# Mutating a minibinder against an ArpU family phage transcriptional regulator

The target was an ArpU family phage transcriptional regulator from Limosilactobacillus coleohominis, or possibly one domain of it.

Target sequence: MIYDNSKIKTAQVKLTSAVNTENIPNETLIHIIRGNSMDSKTIIRSLRGFFRIDYRSIYLRSGAWAKREIKNRRAESKQCLKCFLAIEQAVGGCTTDHQKLIEYRYLEQLQGNTVIKMLNISKSQYYVHEREALLEFGSQLKQVYPALFDAIMEQGY

Starting minibinder: MTEKEKFALLMRIFRKKADKLVAESKKSDPEKKEEIKEEHKELGDEFLKASGNNPEALFLIARYAKLL

A model of the two together, with the target as the first chain:
Amino acid sequence: MIYDNSKIKTAQVKLTSAVNTENIPNETLIHIIRGNSMDSKTIIRSLRGFFRIDYRSIYLRSGAWAKREIKNRRAESKQCLKCFLAIEQAVGGCTTDHQKLIEYRYLEQLQGNTVIKMLNISKSQYYVHEREALLEFGSQLKQVYPALFDAIMEQGY
Amino acid sequence: MTEKEKFALLMRIFRKKADKLVAESKKSDPEKKEEIKEEHKELGDEFLKASGNNPEALFLIARYAKLL
């Protein structure tokens, strides 16, 4: 007799659902994200590709960069705003060190060497922390907005 | 027809129309370019709605907007 494990059910955007991923081991994060079908290298590559290629357009079209009165006149995509808010919530659900890394490296798009200096870590520590941060962010995003996470994985970056 | 196949069809329709807008934009003065951007926005809104707000549609719409 084979027991089926229940898959962790992810709901569309819930502001509180990300709170409990703090200090979760990487193995557990991978299981939460994908069950048995996708490895960490694929997740990391896809998230890096998304931030390199599509994030800037999502951010700009969300209107979140503008003051309230300018934002209304720039009537941006409501769906881009939803995606941007989900990304921000997913970042906020990460540990503080991972939040800073994602914000500097991927949201502000600072060069890796600059981020290493700002974080005051070794280059080898940076590569480990960068991968861990992306996996934690991916887990948070899958919980907050599963359709967005899945769309990023489908792009083939 | 599966949802994946339906989305692939919608994507093909959008690309075909958006490619024409990009080609027209390249030949156009600034006033006409602005009209084409509005037409692309309407096309993108229709595509997004037909796809059920699929985020993959957002990525494609945004990539084409850069070309206008």

All structures and changes in binding described here were predicted, not measured.

## Round 1: F59V and R63P

Predicted affinity following F59V and R63P turned out far lower, and the starting design remained the parent sequence. In the binder's third helix, Phe59 had packed against the target's Phe50, Asp54, Ile58, Leu148, Ala151, Ile152 and Gln155. Binder Arg63 had formed a salt bridge with target Asp54 and a hydrogen bond to Gln155.

The variant could not be placed reliably on the target. Valine has much less reach than phenylalanine, and proline both removes the charge and disrupts helices, so either mutation could have been responsible.

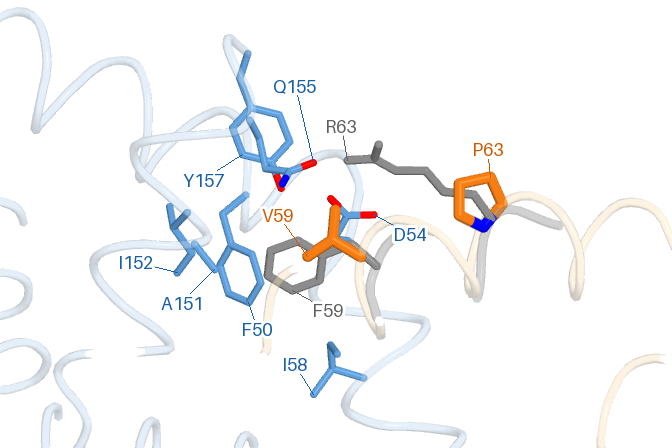
F59V and R63P overlaid on the parent's pose near target Phe50, Asp54 and Gln155, with old side chains gray, new ones orange and target residues blue. These views use one predicted model apiece and draw its polar contacts as dashes; some don't hold up in repeat predictions, and the text doesn't count them.

## Round 2: L58Y and F59H

L58Y with F59H probably impaired binding severely, as the prediction gave no dependable complex, and both were dropped. Binder Leu58, also in helix 3, had rested against target Gln79. Tyrosine may have been too bulky there, while histidine offered a smaller, more polar ring to the largely hydrophobic patch around binder position 59.

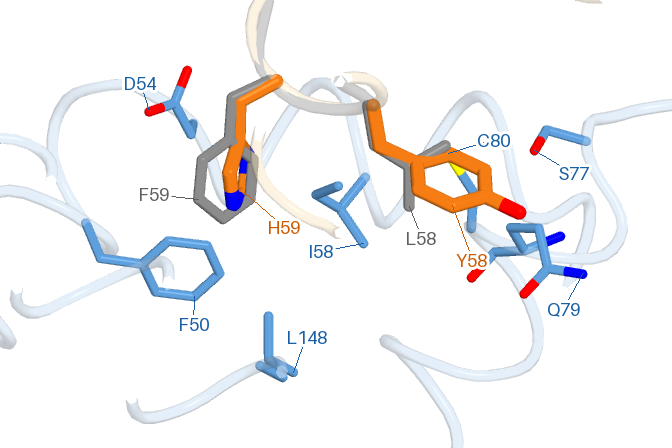
L58Y and F59H overlaid on the parent's pose near target Phe50, Ile58, Gln79 and Cys80.

## Round 3: F59N

F59N appeared to weaken predicted binding greatly and was discarded. This mutation alone was enough to leave the binding pose unresolved. Asparagine's small, polar amide was presumably a poor substitute for a ring that had lain against target Phe50, Ile58, Leu148 and Ile152.

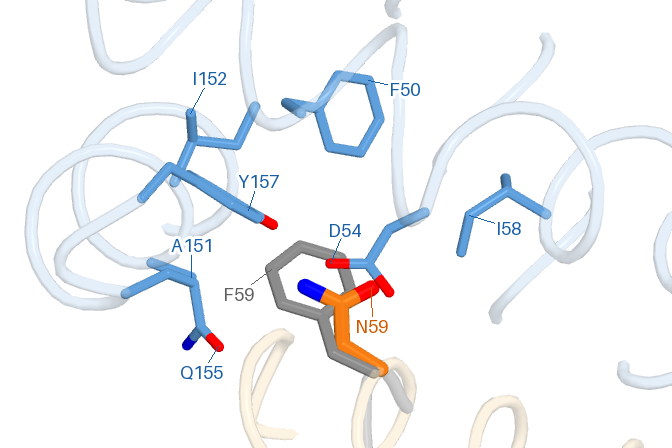
F59N overlaid on the parent's pose near target Phe50, Ile58 and Ile152.

## Round 4: E56Q

The binder was changed by E56Q, and what followed was a large predicted enhancement of binding. Glu56, in binder helix 3, had touched target Ala151 and hydrogen-bonded to Gln155, but it also lay against the negatively charged Glu154. Glutamine kept the Ala151 contact and the hydrogen bond without the charge, so relief of repulsion was a likely explanation.

In binder helix 2, Lys41 gained packing and a backbone hydrogen bond with target Arg74, and Asp45 formed a salt bridge to that same arginine. Binder Arg63 lost its hydrogen bond to Gln155. The E56Q variant became the parent sequence.

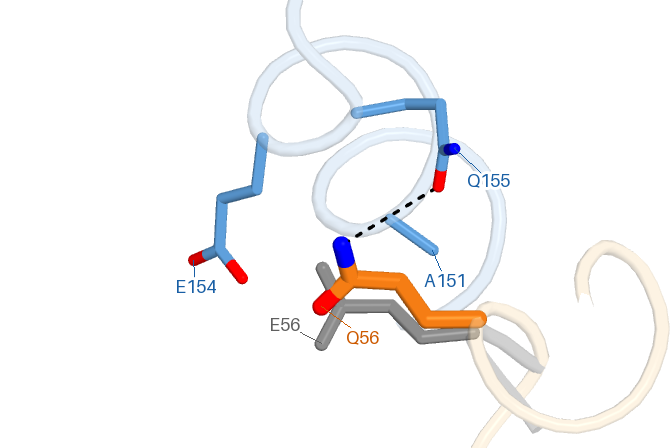
E56Q beside target Ala151, Glu154 and Gln155.

## Round 5: D45Y and I61R

In the D45Y and I61R variant, predicted recognition of the target was far poorer than in the parent sequence, which was kept. Binder Asp45 had paired with target Arg74 and hydrogen-bonded to the backbone of Glu76, while Ile61, in binder helix 3, had packed on Glu76.

No credible complex emerged. Tyrosine could not preserve the salt bridge, and the new arginine may have been repelled by the target's own Arg61, but these effects were not separated.

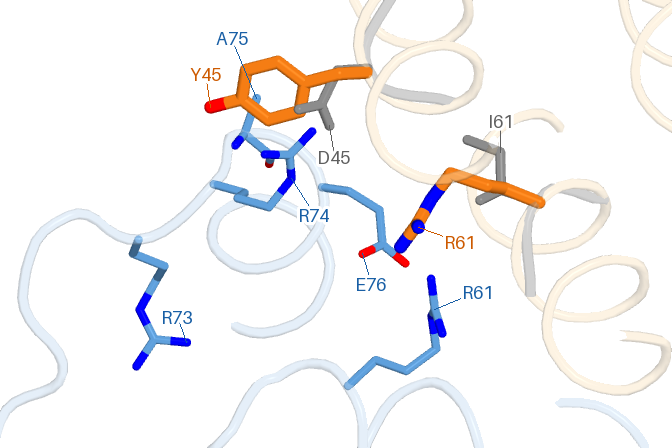
D45Y and I61R overlaid on the parent's pose near target Arg61, Arg74 and Glu76.

## Round 6: E42A and L58F

Computed affinity after E42A and L58F was much lower, with no trustworthy pose, and neither was retained. Glu42, in binder helix 2, had only grazed target Arg74, whereas binder Leu58 had by now settled against target Ile58, Glu76, Gln79 and Cys80. A rigid ring may have crowded that space, although losing a negative charge near Arg74 could also have mattered.

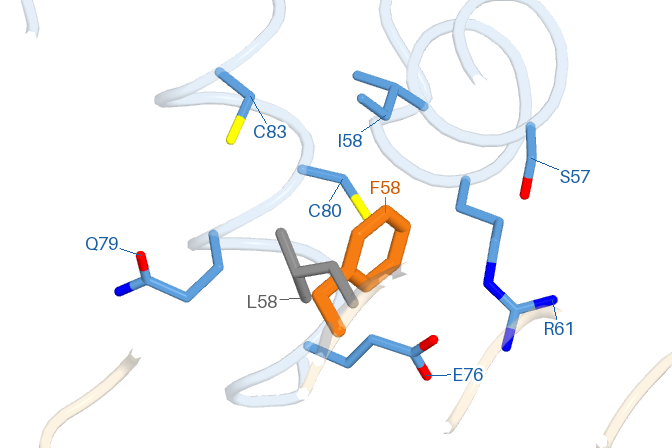
L58F among target Ile58, Glu76, Gln79 and Cys80.

## Round 7: F59Y

F59Y probably impaired binding severely, according to the prediction, and was set aside. Tyrosine differs from phenylalanine by just a hydroxyl, yet the binder no longer had a well-defined position on the target. The patch around target Phe50, Ile58 and Ile152 may have offered the hydroxyl too little room or no hydrogen-bonding partner. Being aromatic was apparently not enough.

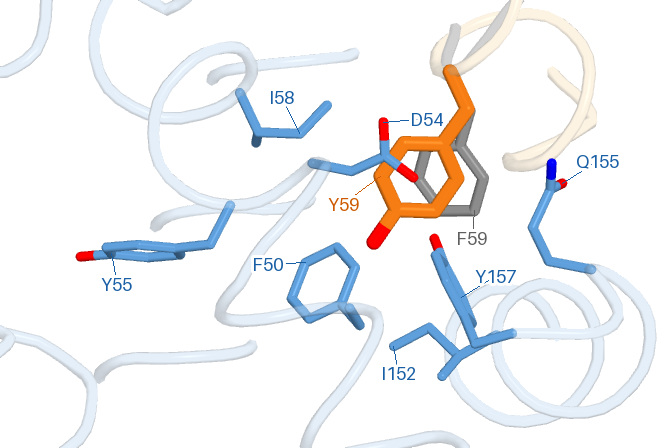
F59Y overlaid on the parent's pose near target Phe50, Asp54 and Ile152.

## Round 8: L48E

L48E appeared to reduce modelled binding sharply, so the parent sequence stood. Leu48, in binder helix 2, had packed on target Ala75, Glu76 and Gln79. Glutamate kept only the Gln79 contact, while adding a salt bridge to target Arg61 and a hydrogen bond to Ser77. Elsewhere, binder Lys41 let go of Arg74, and Gln56 lost its hydrogen bond to Gln155.

The new polar bonds apparently did not make up for these losses. A charged group must shed water to enter an interface, so an extra salt bridge is not automatically a gain.

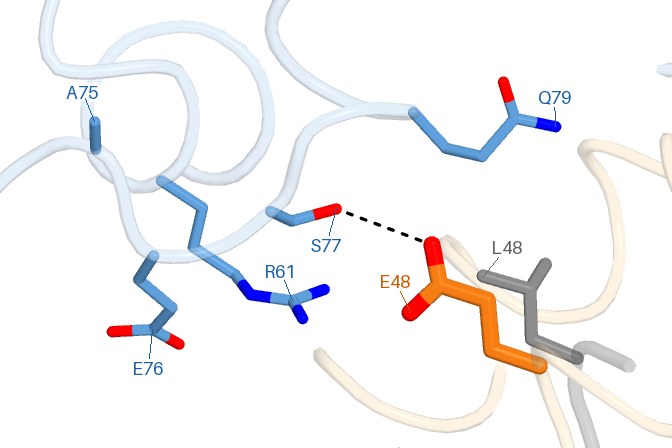
L48E with target Arg61, Glu76, Ser77 and Gln79.

## Round 9: D45Y and A62D

The binder received D45Y and A62D, and the predicted consequence was a major impairment, so both were rejected. No stable placement was found. Tyrosine again removed the charge with which binder Asp45 had engaged target Arg74. Ala62, in binder helix 3, had only brushed target Ser57 and Arg61. An aspartate there might have paired with the arginine, but any benefit or harm was obscured by D45Y.

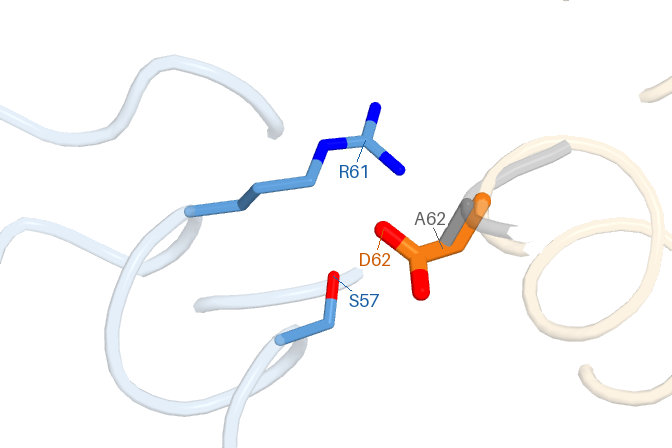
A62D near target Ser57 and Arg61.

## Round 10: N54A and P55A

With N54A and P55A, modelled recognition was far poorer than in the parent sequence, and the pair was abandoned. Asn54, in the binder loop before helix 3, had made only marginal contact with target Ala151. Pro55, at the start of that helix, had packed on target Ala147, Leu148 and Ala151.

The variant's pose was uncertain. Asparagine often caps a helix and proline often starts one, so the mutations may have cost local structure as well as packing.

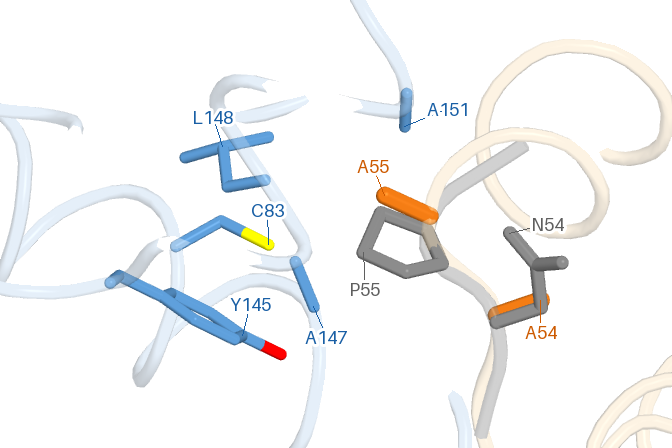
N54A and P55A overlaid on the parent's pose near target Ala147, Leu148 and Ala151.

## Round 11: L48F and F59L

Expected affinity following L48F and F59L turned out far lower, and the parent sequence was unchanged. The mutations enlarged the binder side chain facing target Ala75, Glu76 and Gln79 and shrank the one facing Phe50 and Ile152. Both positions stayed hydrophobic, yet no convincing complex formed, which suggested that shape mattered at one or both.

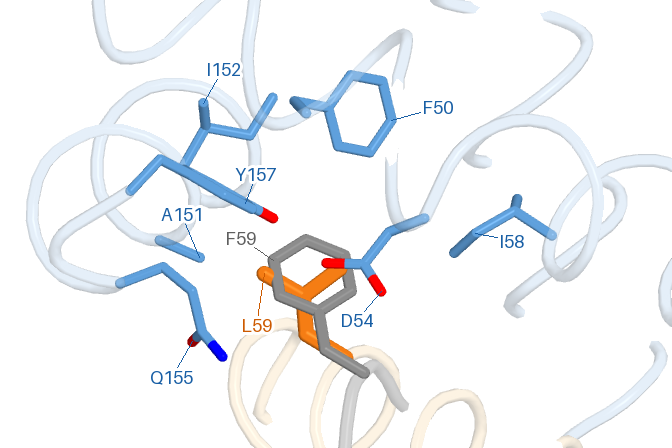
F59L near target Phe50, Ile58 and Ile152.

## Round 12: N53V and P55R

N53V with P55R probably damaged binding badly, since the model found no reliable pose, and neither was kept. Binder loop residue Asn53 had packed on target Gln79 and made a backbone hydrogen bond to it. Branched valine may have distorted that loop. Arginine, in place of binder Pro55, brought a long, charged side chain toward the nonpolar target residues Ala147, Leu148 and Ala151.

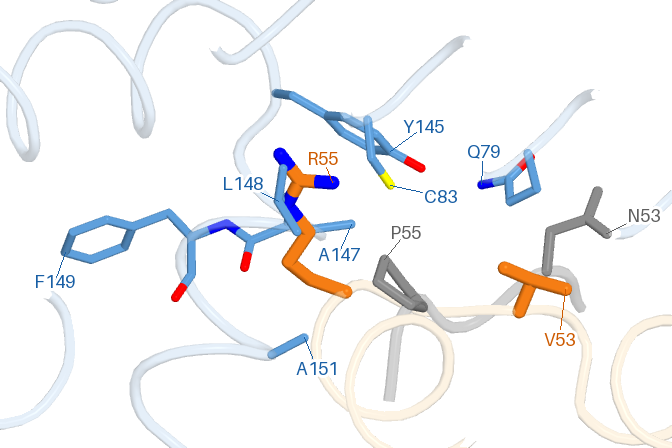
N53V and P55R overlaid on the parent's pose near target Gln79, Ala147 and Leu148.

## Round 13: L58H

L58H appeared to impair predicted binding heavily and was not carried forward. The binder could no longer be positioned with confidence. Histidine's flat, polar ring presumably fitted poorly where leucine had nestled among target Ile58, Glu76, Gln79 and Cys80. Unlike the earlier tyrosine and phenylalanine variants, this one tied the loss to binder position 58 alone.

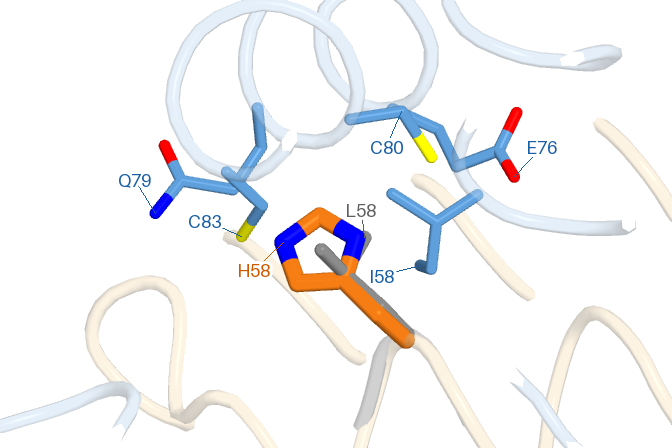
L58H overlaid on the parent's pose near target Ile58, Gln79 and Cys80.

## Round 14: F59L

The binder was changed by F59L alone, and a clear predicted impairment followed, so phenylalanine stayed. Leucine still touched target Asp54, Ala151 and Gln155 but no longer reached Phe50, Ile58, Leu148 or Ile152. Its neighbors on the binder adjusted: Pro55 traded target Ala151 for Tyr145, Gln56 moved its hydrogen bond from Gln155 to Glu154, and Arg63 leaned on Gln155.

The loss was milder than with asparagine or tyrosine. A purely nonpolar side chain seemed able to hold the pose, but leucine left much of the hydrophobic patch uncovered.

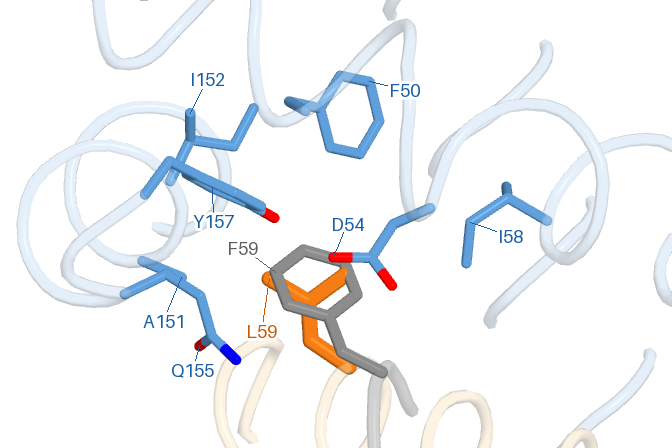
F59L with target Phe50, Asp54, Ala151, Ile152 and Gln155.

## Round 15: L48A and P55K

In the L48A and P55K variant, computed recognition fell far below that of the parent sequence, and both mutations were discarded. The complex was poorly defined. Alanine removed most of the side chain that had covered target Ala75, Glu76 and Gln79, while lysine put a charge by the nonpolar Ala147 and Leu148. Either could have loosened the interface.

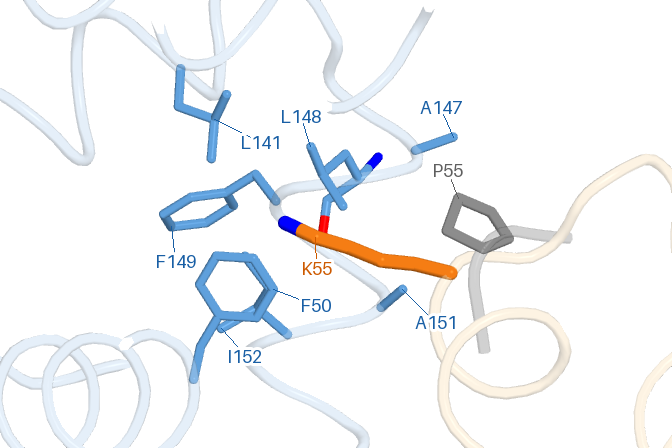
P55K overlaid on the parent's pose near target Ala147, Leu148 and Ala151.

## Round 16: L58D and I61L

Predicted affinity after L58D and I61L was much lower, without a dependable pose, and the parent sequence was retained. Aspartate gave up leucine's nonpolar packing and placed a negative charge near target Glu76. That looked more disruptive than exchanging binder Ile61, which had also touched Glu76, for its isomer, but neither mutation was tested alone.

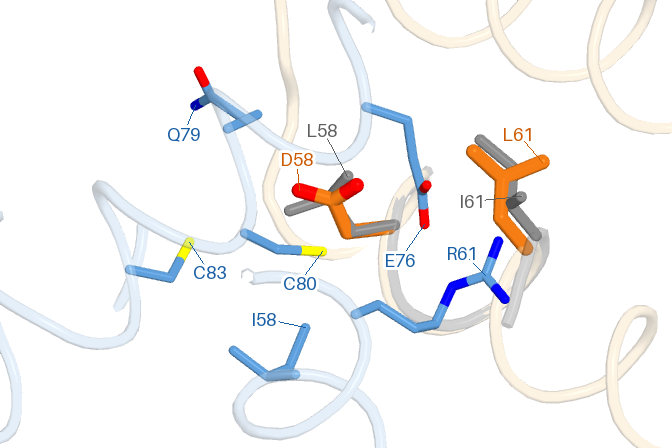
L58D and I61L overlaid on the parent's pose near target Ile58, Glu76 and Cys80.

## Round 17: L48F and Q56N

L48F with Q56N probably weakened binding greatly, as modelled, and the pair was dropped. Binder Phe48 touched target Gln79 but lost leucine's contacts with Ala75 and Glu76. Binder Asn56, one carbon shorter than glutamine, kept Ala151 but lost the hydrogen bond to Gln155. Binder Lys41 and Asp45 also lost their interactions with target Arg74, suggesting that helix 2 sat less well.

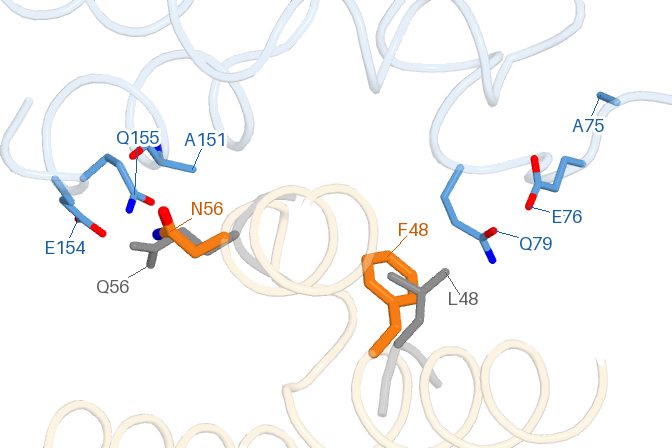
L48F and Q56N with target Ala75, Gln79, Ala151 and Gln155.

## Round 18: K20E and A62F

K20E with A62F appeared to improve predicted binding greatly. Position 20, in binder helix 1, made no consistent target contact as lysine or glutamate. At binder position 62, where alanine had scarcely reached the target, phenylalanine packed on target Asp54, Ser57, Ile58, Arg61 and Cys80. Filling that space was the likeliest source of the gain, although a contribution from K20E could not be excluded.

Binder Asp45 and Lys49 gained packing on target Ala75, though Asp45 also came close to the like-charged Glu76. Binder Asn53 lost its packing on Gln79, Pro55 its contact with Ala151, and Gln56 its hydrogen bond to Gln155. Both mutations joined E56Q in the parent sequence.

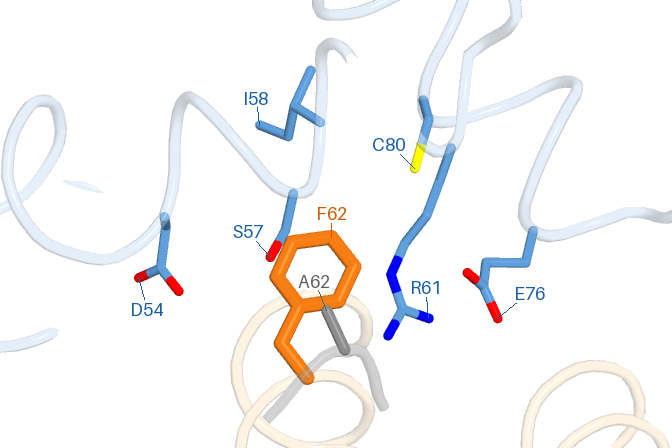
A62F among target Asp54, Ser57, Ile58, Arg61 and Cys80.

## Round 19: L48M and R63D

The binder was given L48M and R63D, and what followed was a large predicted impairment, so neither was adopted. Methionine kept target Gln79 but lost Ala75 and Glu76, and binder Asp45 lost its interactions with target Arg74, Ala75 and the Glu76 backbone. R63D replaced the salt bridge to target Asp54 with two nearby negative charges. Both mutations plausibly contributed.

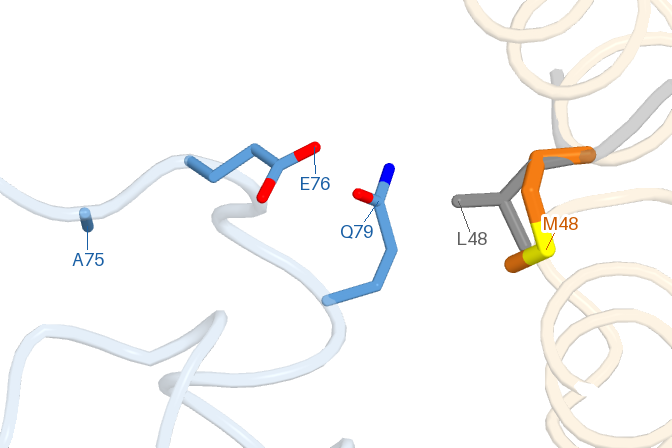
L48M beside target Ala75, Glu76 and Gln79.

## The final design

The best design carried K20E, E56Q and A62F. It had a confidently modelled interface and was predicted to bind far better than the starting design.

Final minibinder: MTEKEKFALLMRIFRKKADELVAESKKSDPEKKEEIKEEHKELGDEFLKASGNNPQALFLIFRYAKLL

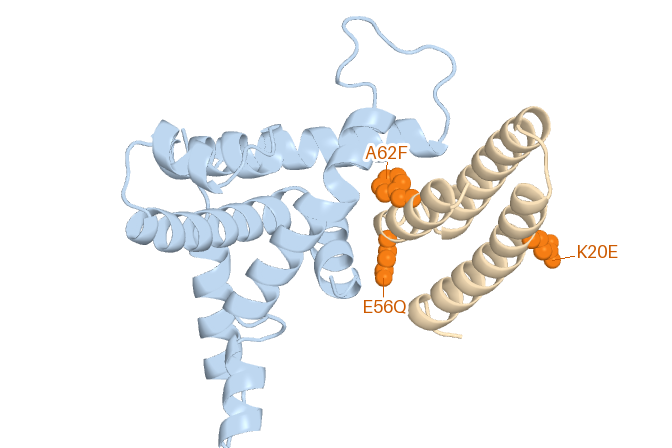
The final complex, with the target pale blue, the binder pale orange and side chains that differ from the start as orange spheres.

## What this target wants from a binder

The predictions favored a nonpolar core on binder helix 3. Position 59 needed phenylalanine against target Phe50, Ala151 and Ile152, and even leucine and tyrosine fell short. Phenylalanine at 62 filled the neighboring space by target Ser57, Ile58, Arg61 and Cys80, though it was tested only alongside K20E.

Leucine was preferred at binder position 58, against target Gln79 and Cys80, and at 48, against Ala75, Glu76 and Gln79. Proline suited position 55, by target Tyr145, Ala147 and Leu148, with binder Asn53 making a backbone hydrogen bond to Gln79. Much of the evidence for these positions came from paired mutations.

Around that core, the predictions favored matching the target's charges. Binder Glu38, Glu42 and Asp45 formed salt bridges with target Arg74, binder Arg63 paired with target Asp54, and neutral Gln56 avoided repelling target Glu154. They argued against acidic residues facing target Asp54 or Glu154, against polar or charged replacements in the core, and against adding rings where leucine already fitted.